User: How can a small helical protein grip a site that mixes greasy side chains, charges and exposed backbone? The target is a beta-lactamase from Chitinophaga, and the binder is a 64-residue minibinder.

Target: MKRLKYITGIALMAAMLPSSMKAQTQNEPLRIQRLAGNCYVYTTMGTLENGARFPSNSMYVITRQGAVMIDIPWDTAQLMPLLDTIRQRHGKEVIACIATHFHDDRTAGLNALAARGIKTYSTALTLALCKKEQNDQAEYIIPEDTTFRFGDRRLEVFYPGAGHSPDNIVIWVPEDKVLYGGCFVKSTDSRDLGNLSDASPHEWKKSMMKLKARYPRPVATVPGHGPLDSRHNACDHTLQLIKAYGEEHPQ

Starting binder: MKELIKEVKEAIKEQKKNYKKQMKAVKDKVENDELREALYNLIQPRIYNVVAVLKQIRKKLEKL

Here is the predicted structure of the unmutated complex.
């Protein structure tokens, strides 16, 4: 079961990449898109265990105090180019990074950021899982449901419950009405829930309903992977995928 | 097989320790900003690539 699920998930994701994602892979190793207000999504290409290249989204928020990263670039070679680009484009230094769950596509680079004096944050559960998996670790623990204040911007941390992983959090930027979903939220072109090795598919529905109740009207939602399609609701699409999984895998 | 998994885990830990040591030395001893940035860009990808391979090996061993 684990071998078949693991192989199937990886192969399906690689085979299902849309044409627009293919256009990003070879000639744009770091793509930055202004999403809304002061929120910028950056996308890099990671390598799956089978060797396939796959895009990963993360975000930074420009504030009066500096830039705040949410997760890291999955392509770790793009970390320093990203920091340089933020400085050049915005005249801001990165002052903080928040990791949204323990997997490498969210954490690989936290030690490099800390070495540069950038404050790194995660929940205690994320830290414990990072230690167990020998992943990079944040230096500072945040309580769940904490609000960071960086001058003219707030970043609200919300833990909706288990879903993609036991520890996944989302970030709400109320001034810009942007919801950073990370891997808890699937893109609208996703055909399955992806990597389920640490997931709780049967809990994910309840967790997603809590998220939708808490933040019902984002102007944009950022999935962990795939296109930023504001014309479709990525949270509702994720619920559809969860329901399809439940029908194929009854408890 | 548990002993080999333990050895790979220790190798990962040692690589992360070496990375931390190298980054601290660059921070403490290199005053020129352009040179410091170049050294960061040289060190970081190399260590992350080695750790990624070791983690793949560890995970494959754990499945046996």
């Amino acid at each position: 079961m684990k071998r078949l699920k693991y192989i199937t998930g990886i192969a399906l994701m690689a085979a299902m990449l849309p044409s627009s994602m293919k256009a990003q892979t070879q000639n744009e190793p770091l793509r930055i898109q202004r999403l809304a207000g002061n929120c910028y999504v950056y996308t890099t290409m990671g390598t799956l265990e089978n060797g396939a290249r796959f895009p990963s989204n993360s975000m930074y928020v420009i504030t009066r105090q500096g830039a705040v990263m949410i997760d890291i670039p999955w392509d770790t070679a793009q970390l320093m180019p990203l920091l340089d680009t933020i400085r050049q484009r915005h005249g801001k230094e990165v002052i903080a990074c928040i990791a949204t769950h323990f997997h490498d596509d969210r954490t690989a680079g936290l030690n490099a950021l800390a070495a540069r004096g950038i404050k790194t944050y995660s929940t205690a559960l994320t830290l414990a899982l990072c230690k167990k998996e020998q992943n990079d670790q944040a230096e500072y623990i945040i309580p769940e449901d904490t609000t960071f204040r960086f001058g003219d911007r707030r970043l609200e941390v919300f833990y909706p419950g288990a879903g993609h992983s036991p520890d996944n959090i989302v970030i709400w930027v109320p001034e810009d009405k942007v919801l950073y979903g990370g891997c808890f939220v699937k893109s609208t072109d996703s055909r399955d829930l992806g990597n389920l090795s640490d997931a709780s598919p049967h809990e994910w529905k309840k967790s997603m309903m809590k998220l939708k109740a808490r933040y019902p009207r984002p102007v944009a939602t950022v999935p962990g992977h795939g296109p930023l399609d504001s014309r479709h609701n990525a949270c509702d699409h994720t619920l559809q995928l969860i329901k399809a999984y439940g029908e194929e895998h009854p408890q | 097989m548990k002993e080999l998994i333990k050895e790979v885990k220790e190798a990962i830990k040692e690589q992360k320790k070496n990375y931390k040591k190298q980054m601290k030395a660059v921070k403490d001893k290199v005053e020129n900003d352009e040179l410091r940035e170049a050294l960061y860009n040289l060190i970081q990808p190399r260590i992350y690539n080695v750790v990624a391979v070791l983690k793949q090996i560890r995970k494959k061993l754990e499945k046996l």

Advisor: It has to cover nonpolar surface while giving polar groups partners to replace the water they lose. The structures and binding outcomes here are all computed, not measured. Each variant is compared with the template, meaning the best design so far.

User: Y48, on binder helix 2, lies against target T76, A108, G109 and D136, hydrogen-bonding to D136 and the G109 backbone. Is the Y48K variant predicted to be a poorer binder?

Advisor: Yes, far poorer, with no reliable bound arrangement. Lysine could in principle pair with target D136, but probably cannot replace the ring's broad packing surface.

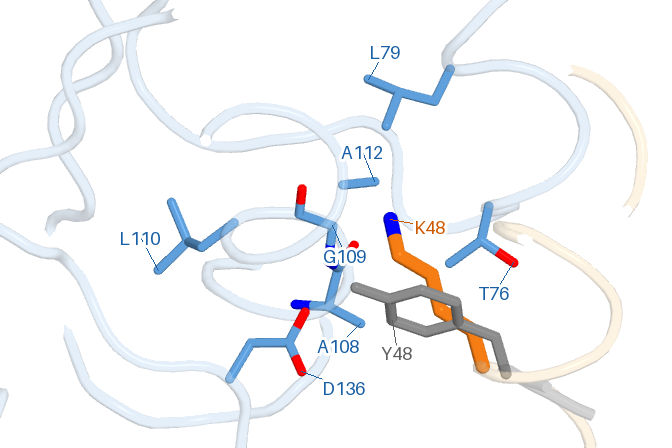
Y48K overlaid on the template pose, with the old side chain gray, the new one orange, and target residues including T76, G109 and D136 blue. Each close-up shows one of several predicted models, with close polar atoms joined by dashes; a bond that most other predictions lack is treated as absent in the text.

User: Binder R58, also on helix 2, forms a salt bridge with target E133 and hydrogen-bonds to its backbone and to Q134. What is the expected outcome of R58I?

Advisor: Probably much diminished binding, and the binder's placement becomes uncertain. Isoleucine's side chain has neither charge nor hydrogen-bond donors, which likely matters here.

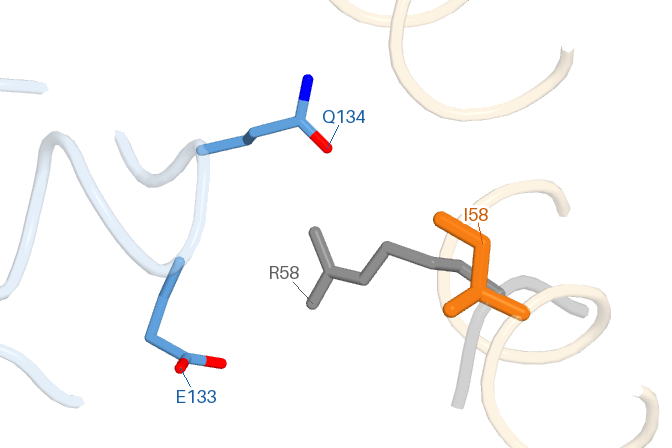
R58I overlaid on the template pose beside target E133 and Q134.

User: On binder helix 1, K9 rests against target Q134 and bonds to it through its own backbone. Is K9R expected to increase affinity?

Advisor: Yes, an increase is expected, and this becomes the template. R9 keeps those contacts and adds a hydrogen bond to the target's K132 backbone, plausibly through arginine's longer reach.

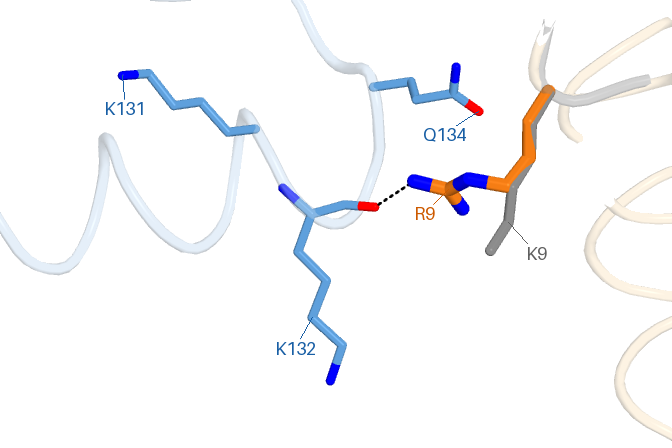
K9R beside target K131, K132 and Q134.

User: Binder E37, on helix 2, pairs with target R116 but sits near the like-charged D84. Can E37D be regarded as beneficial?

Advisor: No, it is predicted to be highly detrimental, leaving no dependable pose. Aspartate keeps the charge but is one carbon shorter, perhaps too short for the salt bridge.

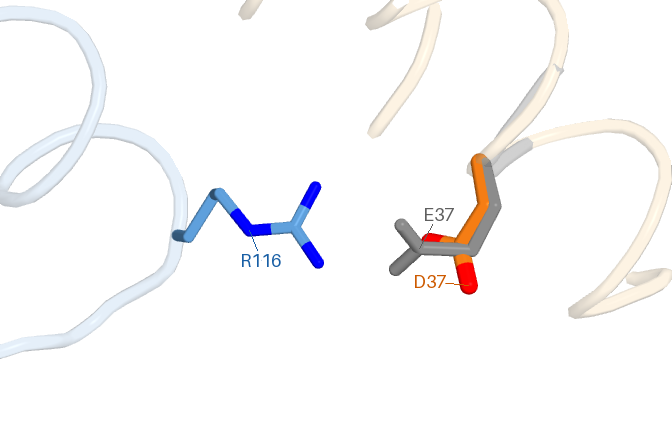
E37D overlaid on the template pose beside target R116.

User: Binder Y48 now also touches target A112, bonding to that backbone instead of G109's. Is the Y48R variant predicted to bind more strongly?

Advisor: No, it appears to bind far more weakly and cannot be placed with confidence. As with lysine, a flexible cation seems a poor substitute for the aromatic ring.

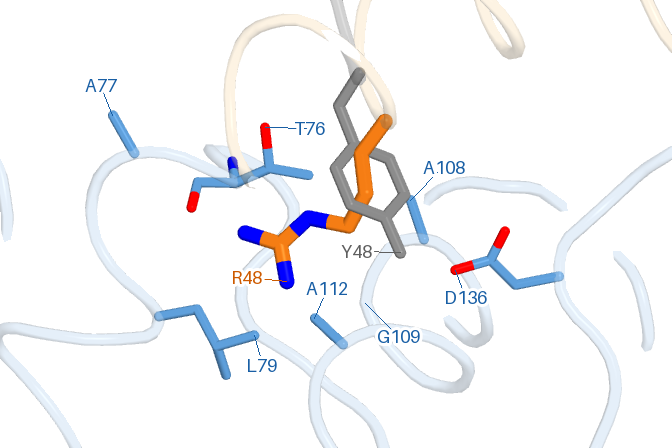
Y48R overlaid on the template pose among target T76, G109, A112 and D136.

User: Binder R58 lies against target E133, besides its polar bonds to E133 and Q134. Is R58L a poorer binder in the predictions?

Advisor: Yes, much poorer, with no trustworthy pose. Leucine fares like isoleucine, suggesting that hydrocarbon alone cannot stand in for arginine's polar bonds.

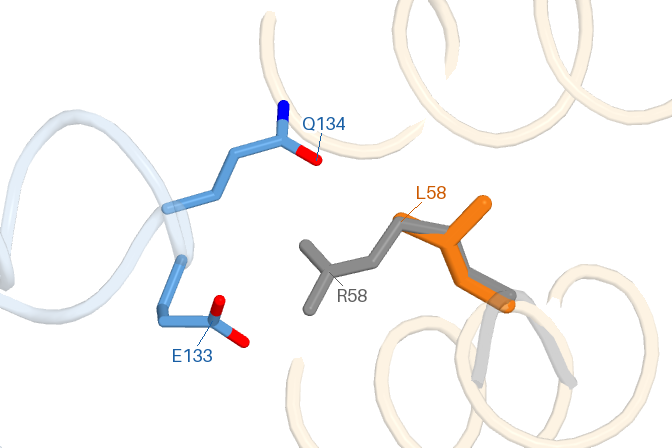
R58L overlaid on the template pose beside target E133 and Q134.

User: Y19, on binder helix 1, touches target A112. What is the expected outcome of Y19F?

Advisor: Probably greatly improved binding, so F19 joins R9 in the template. The ring meets target N111 and A112, although binder K16 and K55 each lose a bond to the target backbone. Tyrosine's hydroxyl has no hydrogen-bond partner on the target, so removing it may make the ring cheaper to bury.

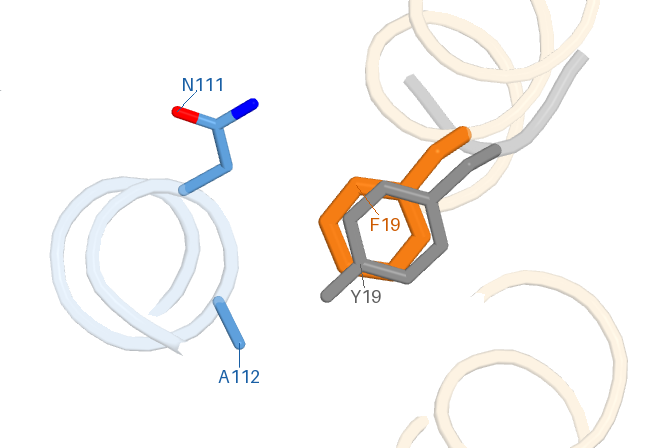
Y19F beside target N111 and A112.

User: Binder R9 and its helix neighbor I12 both contact target Q134, and R9 bonds to the K132 backbone. Is R9K with I12A expected to increase affinity?

Advisor: No; a large decrease is expected, with no convincing pose. Lysine may give up the bond to K132 and alanine the packing against Q134, but this pair does not separate their effects.

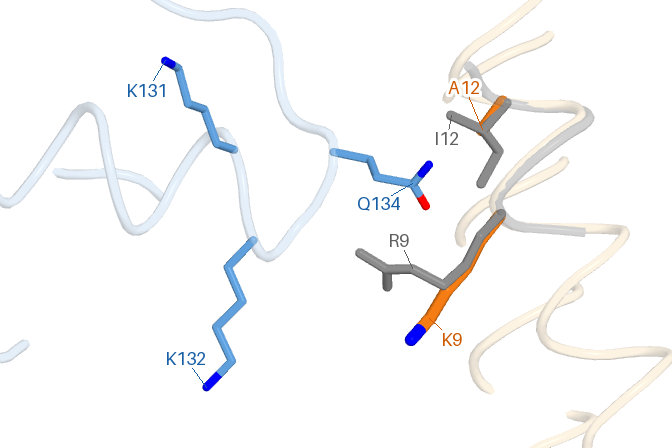
R9K and I12A overlaid on the template pose near target K132 and Q134.

User: With binder R9 at target K132 and Q134, and binder F19 against target N111 and A112, can R9P with F19W be regarded as beneficial?

Advisor: No, it is modelled as strongly detrimental. W19 keeps the ring's contacts, but P9 retains only the backbone bond to Q134. Binder M23 and Y48 lose target A115 and A112, respectively, despite gains elsewhere, including a salt bridge from binder K59 to target E49. Proline may strain the helix, or tryptophan may crowd the interface.

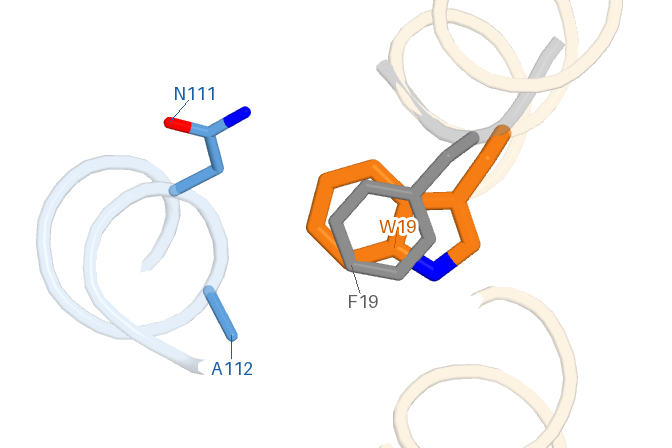
F19W beside target N111 and A112, with the template overlaid on the new pose.

User: Binder Y48 spans target T76, A108, G109, A112 and D136. Is the Y48L variant predicted to bind more strongly?

Advisor: No, it appears to bind much more weakly. Leucine reaches only T76, and tyrosine's hydrogen bonds vanish. Taken with lysine and arginine, this suggests that the position needs a large ring with a polar tip.

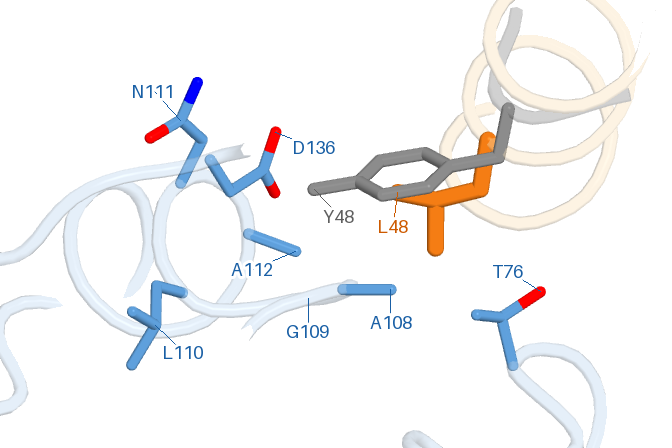
Y48L among target T76, G109, A112 and D136.

User: Binder R9 still contacts target Q134 and the K132 backbone. Is the R9W variant predicted to be a poorer binder?

Advisor: Yes, far poorer. Tryptophan keeps the Q134 contacts but loses the bond to K132. That may contribute, though the contacts hardly explain so large a drop.

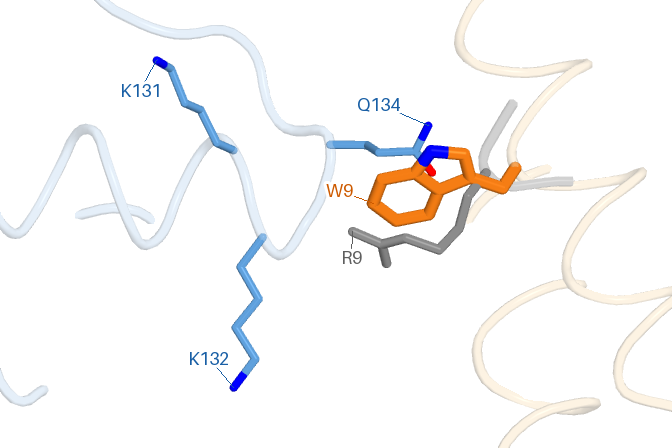
R9W beside target K131, K132 and Q134.

User: Binder K55, on helix 2, pairs with target D104 and hydrogen-bonds to N135. What is the expected outcome of K55W with R9Y, which replaces the arginine facing target K132 and Q134?

Advisor: Probably sharply diminished binding, with no reliable placement. Two bulky rings replace cations at polar sites, and either could be responsible.

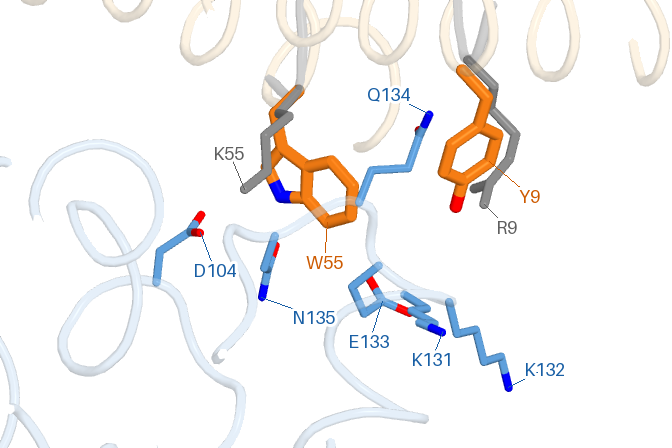
K55W and R9Y overlaid on the template pose near target D104, K132, Q134 and N135.

User: Binder K16, on helix 1, forms a salt bridge with target D136, while binder R58 holds target E133 and Q134. Is K16Y with R58T expected to increase affinity?

Advisor: No; a large decrease is expected. Y16 hydrogen-bonds to D136 and the Q134 backbone, but T58 makes no lasting contact, and binder R9 loses target K132. Losing R58 is a plausible cause, given the other edits there, although K16Y is not tested alone.

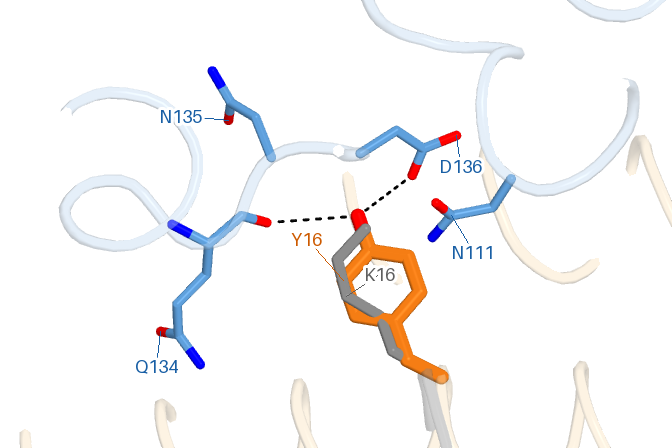
K16Y beside target Q134, N135 and D136.

User: On binder helix 2, Q44 bonds to the target's T76 backbone and touches A112, while binder I47 has no consistent target contact. Can Q44V with I47Y be regarded as beneficial?

Advisor: Yes, it is predicted to be beneficial, and both enter the template. V44 sits against target M80 and A112, and Y47 hydrogen-bonds to target N111. Binder M23, P45 and Y48 gain contacts, while R9 loses target K132 and K16 loses its salt bridge. Valine may suit the nonpolar patch and tyrosine may add reach, but neither can be credited alone.

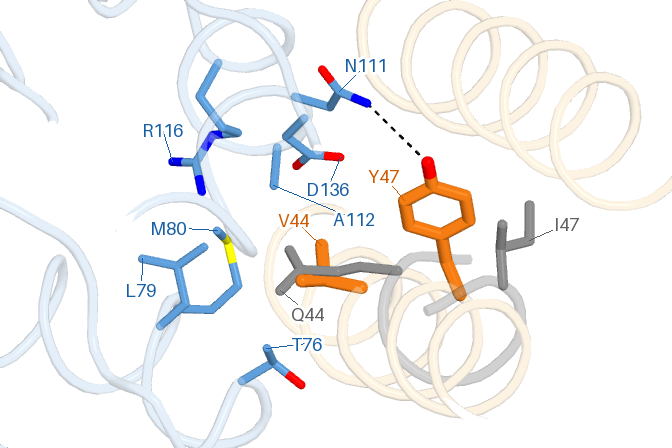
Q44V and I47Y near target T76, M80, N111 and A112.

User: Binder R9 now contacts only target Q134. Is the R9K variant predicted to bind more strongly?

Advisor: No, it appears comparable, so the template keeps R9. Lysine makes the same contacts, and arginine's earlier advantage may depend on the bond to target K132, which this template lacks.

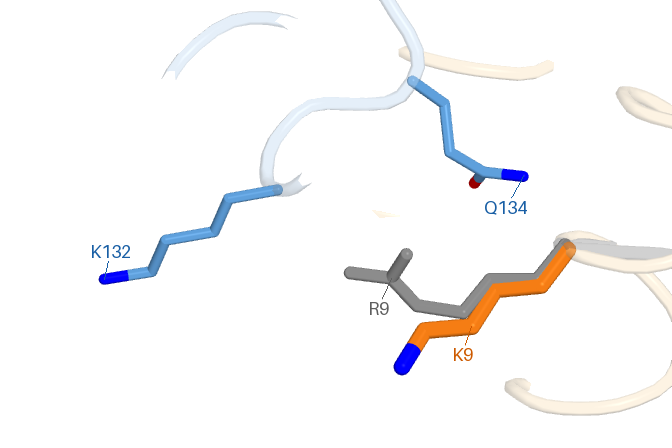
R9K beside target K132 and Q134.

User: P45, on binder helix 2, rests against target A77. Is the P45Q variant a poorer binder?

Advisor: No, it is predicted to be equivalent, and P45 stays. Glutamine also touches A77. The pose shifts, with binder R9 regaining target K132 and binder Y40 losing target M80, changes that may offset each other.

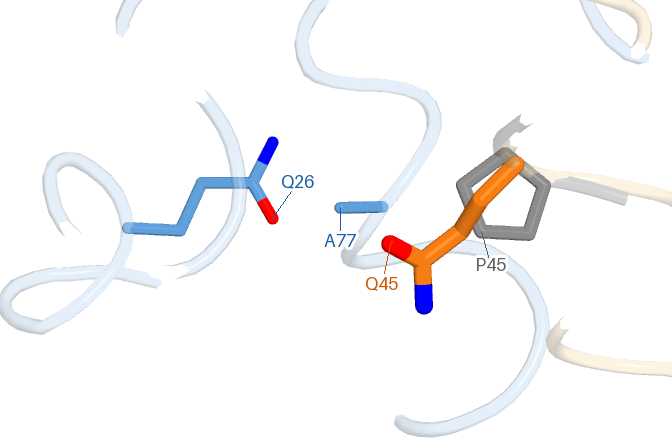
P45Q near target Q26 and A77, with the template overlaid on the new pose.

User: Which design is best overall, and what does this target want from a binder?

Advisor: The template carrying K9R, Y19F, Q44V and I47Y is best, with a confidently modelled interface and far better predicted binding than the start.

Final binder: MKELIKEVREAIKEQKKNFKKQMKAVKDKVENDELREALYNLIVPRYYNVVAVLKQIRKKLEKL

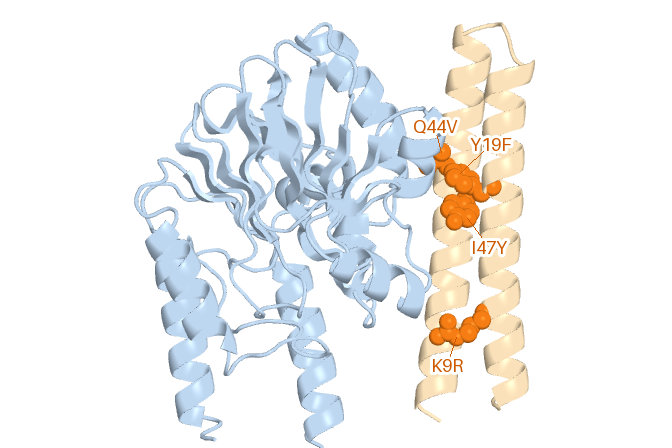
The final complex, with the target pale blue, the binder pale orange, and side chains that differ from the start as orange spheres.

The predictions favor a packed center flanked by charged side chains. On the binder, tyrosine at 48 covers target A108, G109 and A112 while bonding to backbone and D136. Phenylalanine is preferred to tyrosine at 19, and V44 with Y47 is favored as a pair, facing target M80, A112 and N111.

Around that center, the predictions favor binder R58 at target E133 and Q134, and the full length of binder E37 at target R116. Position 9 suits arginine, with lysine equivalent in the final setting. Binder I12 and K55 look worth keeping, though they change only in paired edits.

The edits to avoid, as modelled, are lysine, arginine or leucine at 48, aliphatic side chains at 58, aspartate at 37 and tryptophan at 9. Proline or tyrosine at 9, tryptophan at 19 and threonine at 58 are also suspect, on the weaker evidence of combined edits.